The binder, an antibody Fv, covered a largely helical surface of bacterial small ribosomal subunit protein bS20, where basic side chains and exposed leucines lay beside a short acidic loop. All structures and binding effects described here were computed, not measured.

Target sequence: MYLKDEKMANHKQAIKRHKQSVKRRSTNRFFMSTMRTHLKRARHALTGEDKDLANDLVKNAAAYINKVASKGIIHRNKASRLVSRMSKRFNVTFEK

Starting design: VH: EVKLDETGGGLVQPGRPMKLSCVASGFTFSELVMNWVRQSPEKGLEWVAQIASKALNYETYYSDSVKGRFTISRDDSKSSVYLQMNNLRVEDMGIYYCTGVYYYFEYWGQGTSVTVSS VL: DVVMTQTPLSLPVSLGDQASISCRSSQSEVSKYILRVLRWYLQKPGQSPKVLIYKASNLASGVPDRFSGSGSGTDFTLKISRVEAEDLGVYFCSQSFLLPLTFGGGTKLEIK

Structure prediction before any mutation:
């Protein structure tokens, strides 16, 4: 293996890693953006206007948060905290 | 029955501050989510700001058009909500309503007029 | 933001006529949620808006049963079966699913 050929292989490998990194970041940004949308909708629904609406949105948000955690995009401890806080706010709003 | 009564409106020059007050009666005020909504001929009804109930830690939210200039606050011991408006602009003029929300119930005050003119 | 589009802007009627006012929401993917927080208001001259209908179809306390509301997809309708003089004024729809809270532009119900 000549030094020139080794340098060519390393360059192609770096280009491949860059393309994969860009794709992975874009995918993670999509999941994080979608999770934030679920959280925003659930938080607003927890103003208490409609319990069934709030329950649906909390359930959907919790499911999506756990999905994001299962993909390794957020730590499972963060996912548990987000879900727990949402559930506590639901109970404070509707369980009295 | 719930009654909301806004005060504090009037004539103000552009760039000057003004504070609106809204007093509630006939309800457990700490359970209400409170809003300011304004009305003008040009924009119709426009949401301005919200302050959540005690149970929701009094979280505040603002429309983009007022963010950084207006501050919503409440004093549950006085059954009151306030809107501090800084650096008023001509486009801020209109009738300002205080609203309160509890489940499906929504209560409106009579409104207070804000005129911004040089 | 959820945009609420009302039609018509003006609705001239004779007393006793049926009236129908339309409100359309943007963002069809959330229309099932908007239905649950859709309100109709009547604002008479010199007064604040008063809630007529909540959750798209439920009459507020003291509102006569000649008023009705419905929704399908992004389309929401307020109907008055027989218009009376006390029904004249400007009608608004609103949604409280997302911030900013948004209102329709209004429909003026007036005598022709």
């Amino acid at each position: 293996m000549y030094l020139k050929d080794e340098k060519m292989a390393n360059h192609k490998q770096a280009i491949k890693r860059h393309k994969q990194s860009v794709k992975r970041r874009s995918t993670n940004r999509f999941f994080m953006s979608t999770m934030r949308t679920h959280l925003k909708r659930a938080r607003h629904a927890l103003t208490g206007e409609d319990k069934d609406l709030a329950n649906d949105l909390v359930k959907n948000a919790a499911a999506y948060i756990n999905k994001v955690a299962s993909k390794g995009i957020i730590h499972r401890n963060k996912a548990s905290r987000l879900v727990s806080r949402m559930s506590k706010r639901f109970n404070v709003t509707f369980e009295k | 029955e719930v009654k909301l009564d806004e005060t504090g409106g009037g004539l103000v020059q552009p760039g000057r501050p003004m504070k609106l007050s809204c007093v509630a009666s006939g309800f457990t005020f700490s359970e209400l989510v409170m809003n300011w909504v304004r009305q003008s001929p040009e924009k119709g009804l426009e949401w301005v700001a919200q302050i959540a109930s005690k149970a929701l830690n009094y979280e505040t939210y603002y429309s983009d058009s007022v963010k950084g200039r207006f501050t919503i606050s409440r004093d549950d011991s006085k059954s009151s909500v306030y809107l501090q408006m800084n650096n008023l602009r001509v486009e801020d003029m209109g009738i300002y309503y205080c609203t309160g929300v509890y489940y499906y119930f929504e209560y409106w005050g009579q409104g207070t007029s804000v005129t911004v003119s040089s | 933001d959820v945009v609420m589009t009302q039609t018509p802007l003006s609705l001239p009627v004779s007393l006793g006529d049926q009236a129908s006012i339309s409100c359309r929401s943007s963002q069809s993917e959330v229309s099932k949620y908007i239905l649950r927080v859709l309100r109709w208001y009547l604002q008479k001259p010199g007064q604040s808006p008063k809630v007529l209908i909540y959750k798209a179809s439920n009459l507020a306390s003291g509102v006569p049963d000649r008023f009705s509301g419905s929704g399908s997809g992004t389309d929401f309708t307020l109907k008055i079966s027989r218009v009376e003089a006390e029904d004249l004024g400007v009608y608004f729809c609103s949604q409280s699913f997302l911030l900013p809270l948004t209102f329709g532009g209004g429909t003026k119900l007036e005598i022709k």

Binder residues carry H: for the heavy chain or L: for the light, numbered sequentially along each; target residues have no prefix.

The first step, L:V30P, replaced a valine that grazed R41. Predicted binding was essentially unchanged, and the starting design remained the current lead. Proline made no lasting contact and L:F97 lost its packing on R41, apparently at little cost.

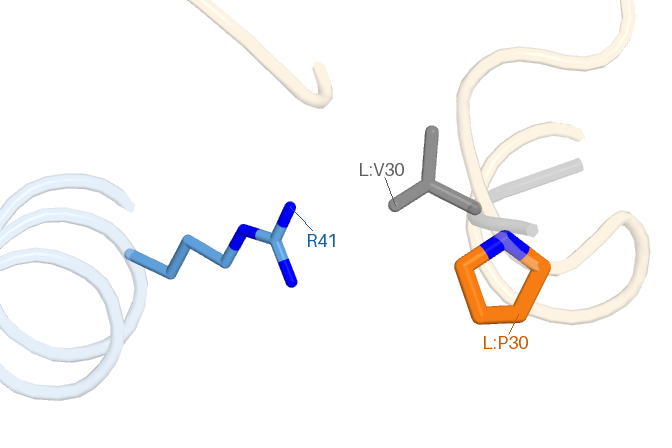
L:V30P near R41, with the old side chain gray, the new one orange and target residues blue. These views use one predicted model apiece and draw its polar contacts as dashes; the description keeps to bonds found in a majority of the models.

L:Y33M removed a tyrosine that lay against L53 and L57 and hydrogen-bonded to N60. The modelled interaction got weaker. Methionine could not be placed reliably, so loss of the ring and hydroxyl was only a plausible cause.

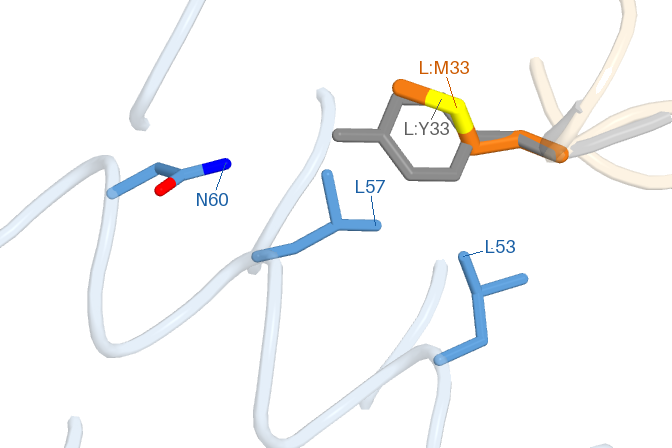
L:Y33M with L53, L57 and N60.

Next came H:V33T, H:N57D and L:V37L. The valines touched T47 and E49 respectively, while the asparagine had no regular partner. The set was predicted to stabilize the complex and became the current lead. The longer L:L37 reached L53 as well as E49, H:T33 brushed T47, and H:D57 approached R89. Added packing and complementary charge may both have contributed.

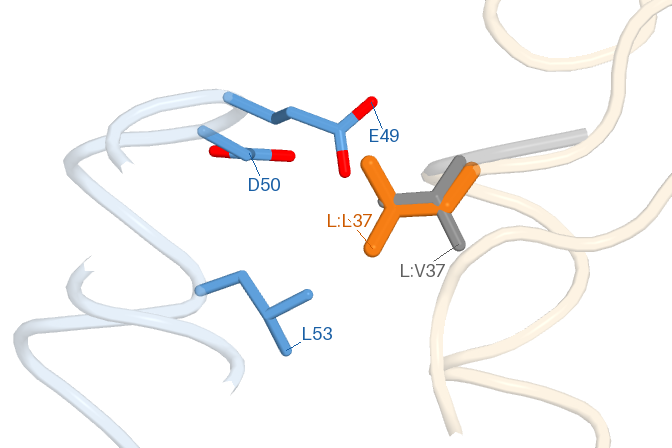
L:V37L with E49, D50 and L53.

L:L98D, L:L99V and L:L101H replaced three leucines in the third light-chain binding loop. The first skimmed R41 and H44, the second rested on H44, and the third had no persistent contact. The modelled interaction got stronger, and all three were carried forward. L:D98 formed a salt bridge with R41, L:V99 touched K40 and H44, and L:H101 both packed and hydrogen-bonded with H44. Polar partners probably suited this polar stretch of helix.

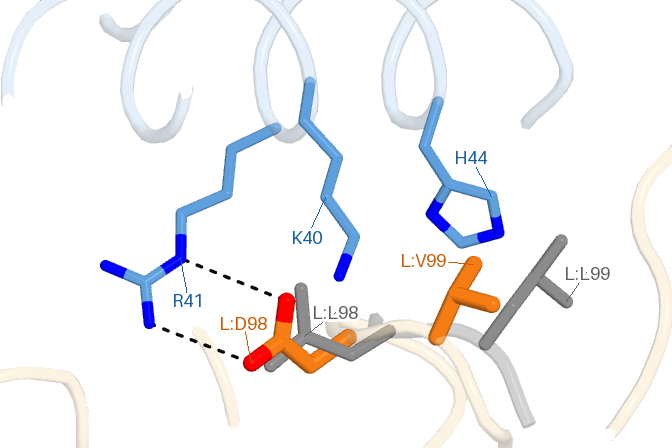
L:L99V and L:L98D with K40, R41 and H44.

L:Q27F, L:S96G and L:V99F altered a glutamine at the edge of R41, a serine grazing H44, and the valine, whose backbone bonded to K40. Together they were expected to hurt. Phenylalanine kept the valine's packing without that bond, and H:T33 lost a hydrogen bond to the T47 backbone. The extra bulk may have shifted the fit.

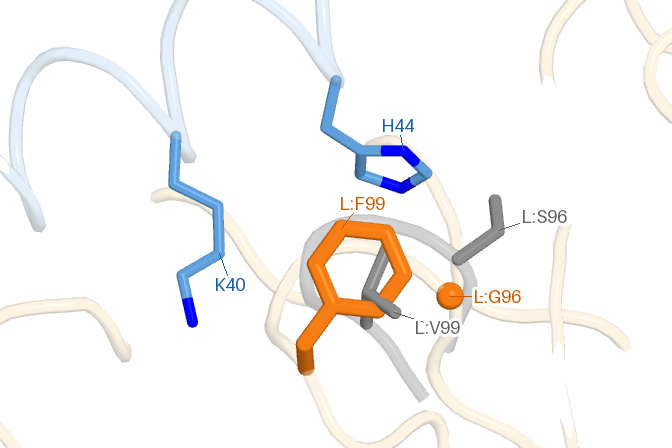
L:V99F and L:S96G with K40 and H44.

L:H101T changed only the histidine paired with H44. This was predicted to destabilize the complex. Threonine, probably too short, made no lasting contact, and H:Y61 also came away from H44.

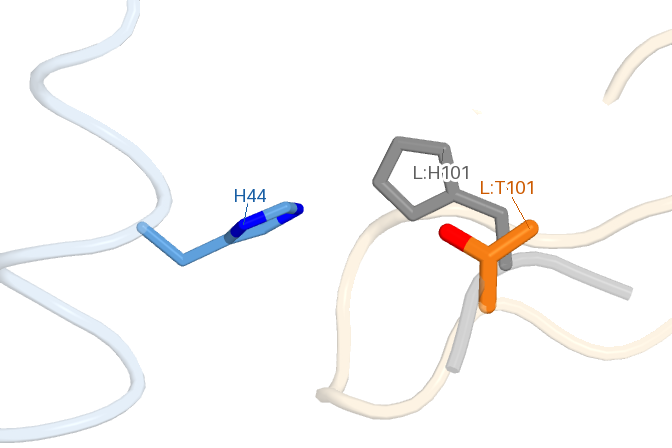
L:H101T beside H44.

L:D98L and L:V99L restored two leucines, alongside L:H101Y, at positions that engaged R41, K40 and H44. A weaker modelled interaction followed. The R41 salt bridge and K40 contacts disappeared, and tyrosine did not engage H44, suggesting that a ring alone could not stand in for histidine.

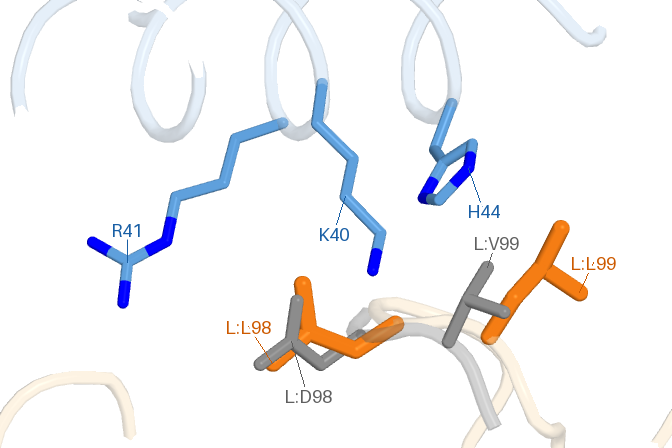
L:V99L and L:D98L with K40, R41 and H44.

Another step combined L:V30D, L:R36S and L:F97M. The valine brushed R41, the arginine paired with D50 and touched L53, and the phenylalanine lay across R41, L53 and L57. The combination was expected to hurt badly. No dependable geometry emerged, though removing a salt bridge and a broad aromatic contact together was a likely cause.

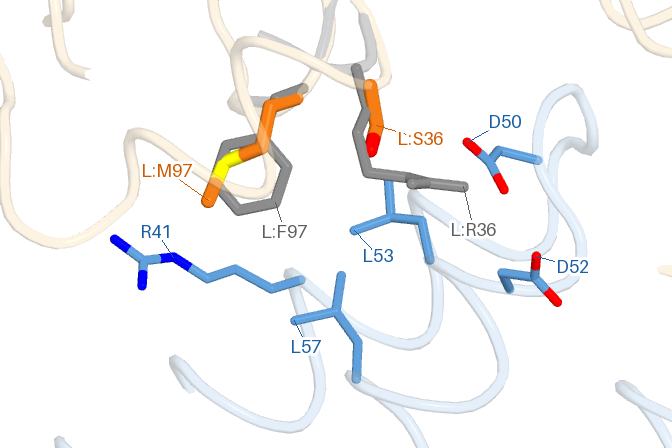
L:F97M and L:R36S with R41, D50, D52, L53 and L57.

H:T33V, H:V101T and H:F105D replaced a threonine bonded to the T47 backbone, a valine against E49 and a phenylalanine without a target partner. The modelled interaction weakened. H:V33 touched T47 but lacked the bonding hydroxyl, H:T101 left E49, and L:R39 lost its salt bridge to E49. The added acid may also have been unwelcome near the acidic loop.

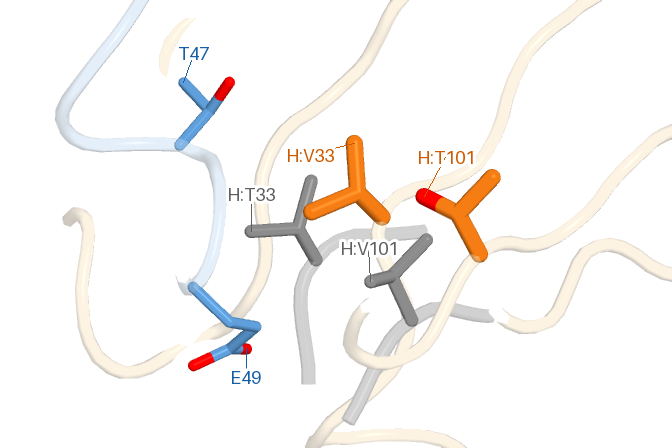
H:T33V and H:V101T with T47 and E49.

The reversions H:T33V, H:D57N and L:D98L involved the same threonine and two aspartates, then paired with R89 and R41. They were predicted to destabilize the complex. Valine and leucine offered only packing, and asparagine let go of R89. The lost polar bonds probably outweighed a new bridge from L:E29 to R41.

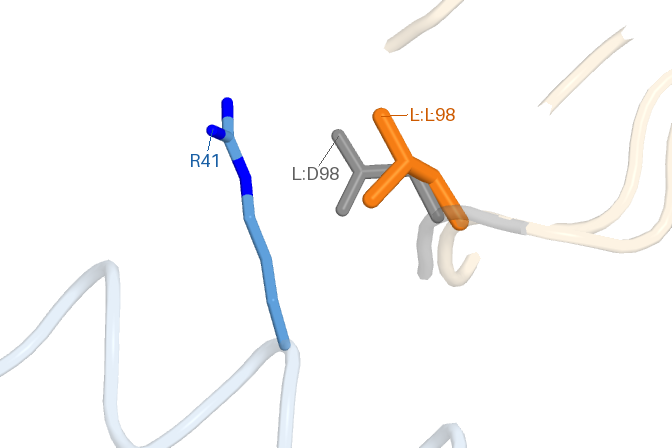
L:D98L beside R41.

H:Y103R replaced a tyrosine in the third heavy-chain binding loop that only skimmed E49. The modelled interaction got much stronger, making this the current lead. The backbones of H:R103 and H:Y104 now hydrogen-bonded to E49, although H:Y104 released D50 and L:R39 released E49. Arginine formed no salt bridge, so the gain may have come from a reseated loop and general attraction to the acidic patch.

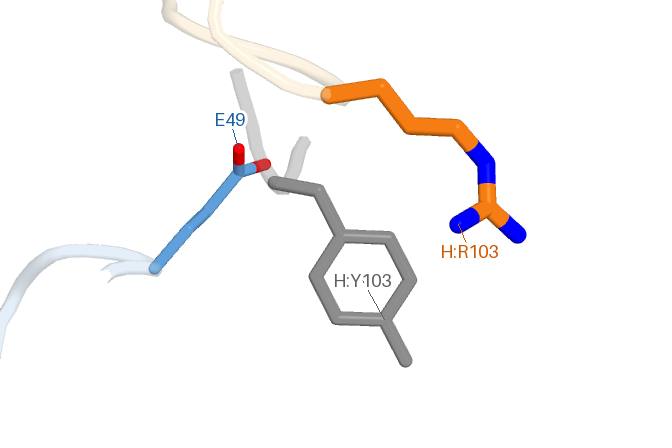
H:Y103R beside E49.

L:R36K exchanged the arginine on D50 and L53 for another positive residue. The change was expected to hurt. Lysine still touched L53 but lost the salt bridge, which apparently depended on arginine's reach or its broad guanidinium group.

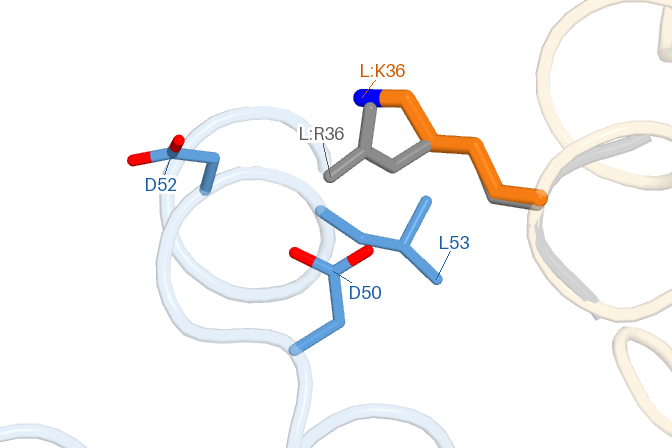
L:R36K with D50, D52 and L53.

H:A55M, H:Y104K and L:H101T altered an alanine grazing V92, the tyrosine bonded to E49 and the histidine on H44. They were predicted to destabilize the complex severely. Methionine packed against V92 and lysine kept the backbone bond, but threonine again lost H44, and hydrogen bonds from H:T33 and H:Q50 to T47 vanished. The disturbance seemed to spread along the helix.

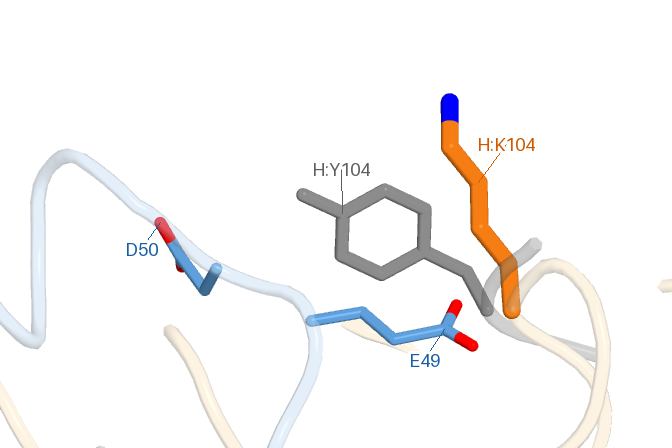
H:Y104K with E49 and D50.

H:E59G, H:V101T and H:Y104D replaced a glutamate paired with R89 and two residues at E49. A far weaker modelled interaction resulted. None of the new residues held the target. Glycine removed a salt bridge, and aspartate probably faced repulsion from E49 and D50.

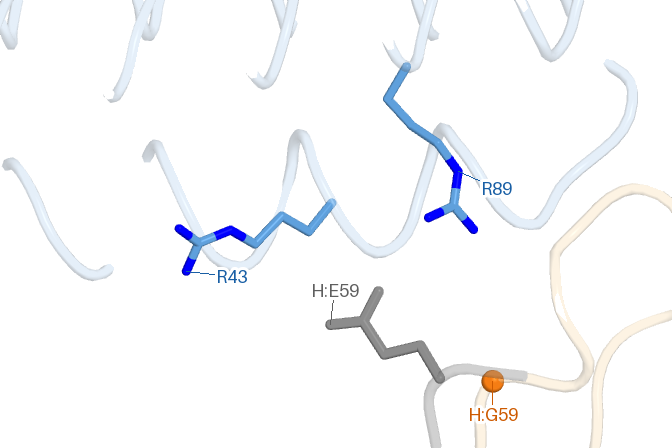
H:E59G with R43 and R89.

H:Y102L changed a tyrosine in marginal contact with E49. It was expected to hurt. Leucine's own contact was equally faint, but H:R103 and H:Y104 lost their backbone bonds to E49. The tyrosine may have supported the shape of the loop.

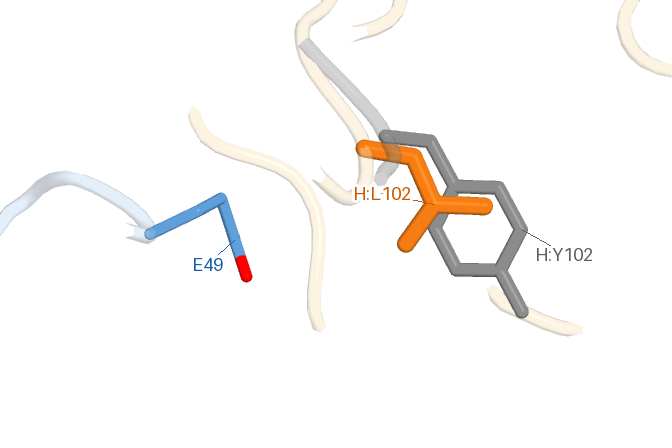
H:Y102L beside E49.

L:H101N put a small amide in place of the ring bonded to H44. The predicted destabilization was large. Asparagine scarcely reached H44, H:Y61 left it, and contacts with T47 thinned. Polarity alone seemed insufficient without histidine's size and shape.

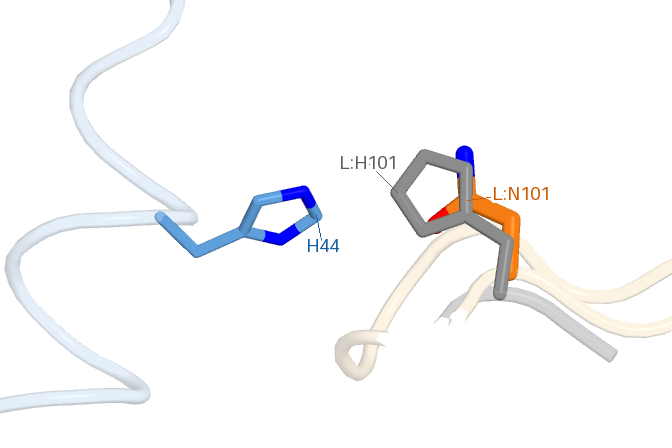
L:H101N beside H44.

H:Y104S, L:R36Y and L:V99L replaced the tyrosine at E49, the arginine on D50 and L53, and the valine on H44. The modelled interaction weakened sharply. Serine bonded to the E49 backbone, and the other two kept their packing, but L:Y36 could not form a salt bridge. L:K55 took up D50, which apparently did not offset losses extending to T47 and R89.

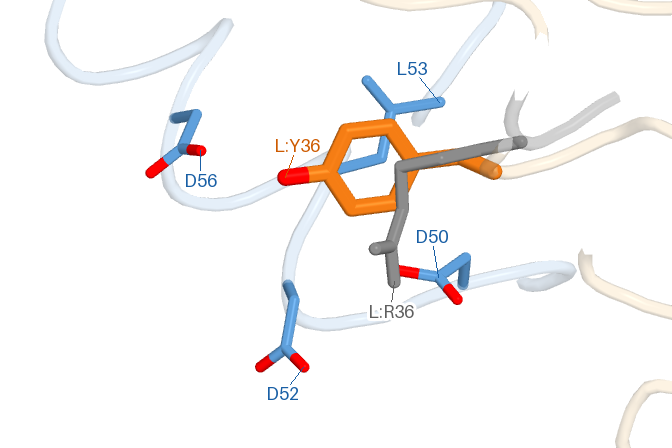
L:R36Y with D50, D52, L53 and D56.

H:A52Q, L:V30E and L:F97Y changed an alanine against T47, the valine near R41 and the phenylalanine on R41 and L57. They were expected to hurt greatly. L:E30 gained a salt bridge to R41, and tyrosine kept the packing but lost a backbone bond to H44. Glutamine and several neighbours left T47, perhaps because it overfilled the alanine's space.

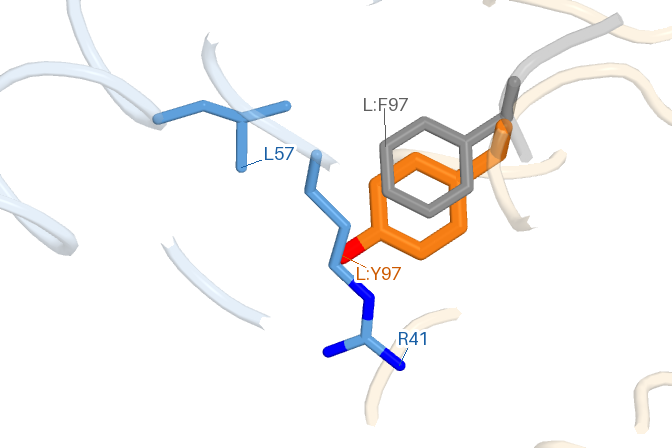
L:F97Y with R41 and L57.

The best design overall carried H:V33T, H:N57D, H:Y103R, L:V37L, L:L98D, L:L99V and L:L101H. It was predicted to bind far better than the starting design, with a confidently modelled interface.

Final design: VH: EVKLDETGGGLVQPGRPMKLSCVASGFTFSELTMNWVRQSPEKGLEWVAQIASKALDYETYYSDSVKGRFTISRDDSKSSVYLQMNNLRVEDMGIYYCTGVYRYFEYWGQGTSVTVSS VL: DVVMTQTPLSLPVSLGDQASISCRSSQSEVSKYILRLLRWYLQKPGQSPKVLIYKASNLASGVPDRFSGSGSGTDFTLKISRVEAEDLGVYFCSQSFDVPHTFGGGTKLEIK

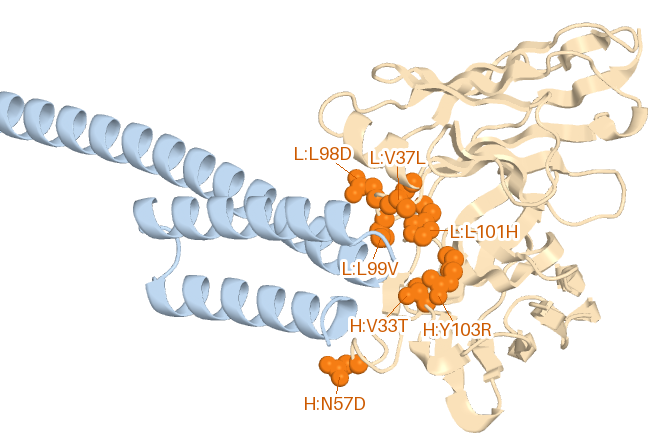
The whole final complex, with the target pale blue, the binder pale orange and side chains that differ from the start as orange spheres.

On the basic part of this target, the predictions favored acids, with L:D98 facing R41 and H:E59 facing R89. Around T47 they favored a hydroxyl at H:T33 and a small side chain at H:A52, and across R41 and L57 the ring of L:F97. These preferences all came from combined changes and were therefore tentative.

Single changes gave firmer guidance. The predictions favored histidine at L:H101 to pack and bond with H44, tyrosine at L:Y33 over L53 and L57, and arginine at L:R36 to bridge to D50. Near E49 they favored H:R103, in a loop that retained H:Y102 and offered its backbone for hydrogen bonding. The changes to avoid were new acids in that loop, extra bulk beside T47, and substitutes that kept just one property of a well-fitted residue, such as lysine's charge for L:R36 or asparagine's polarity for L:H101.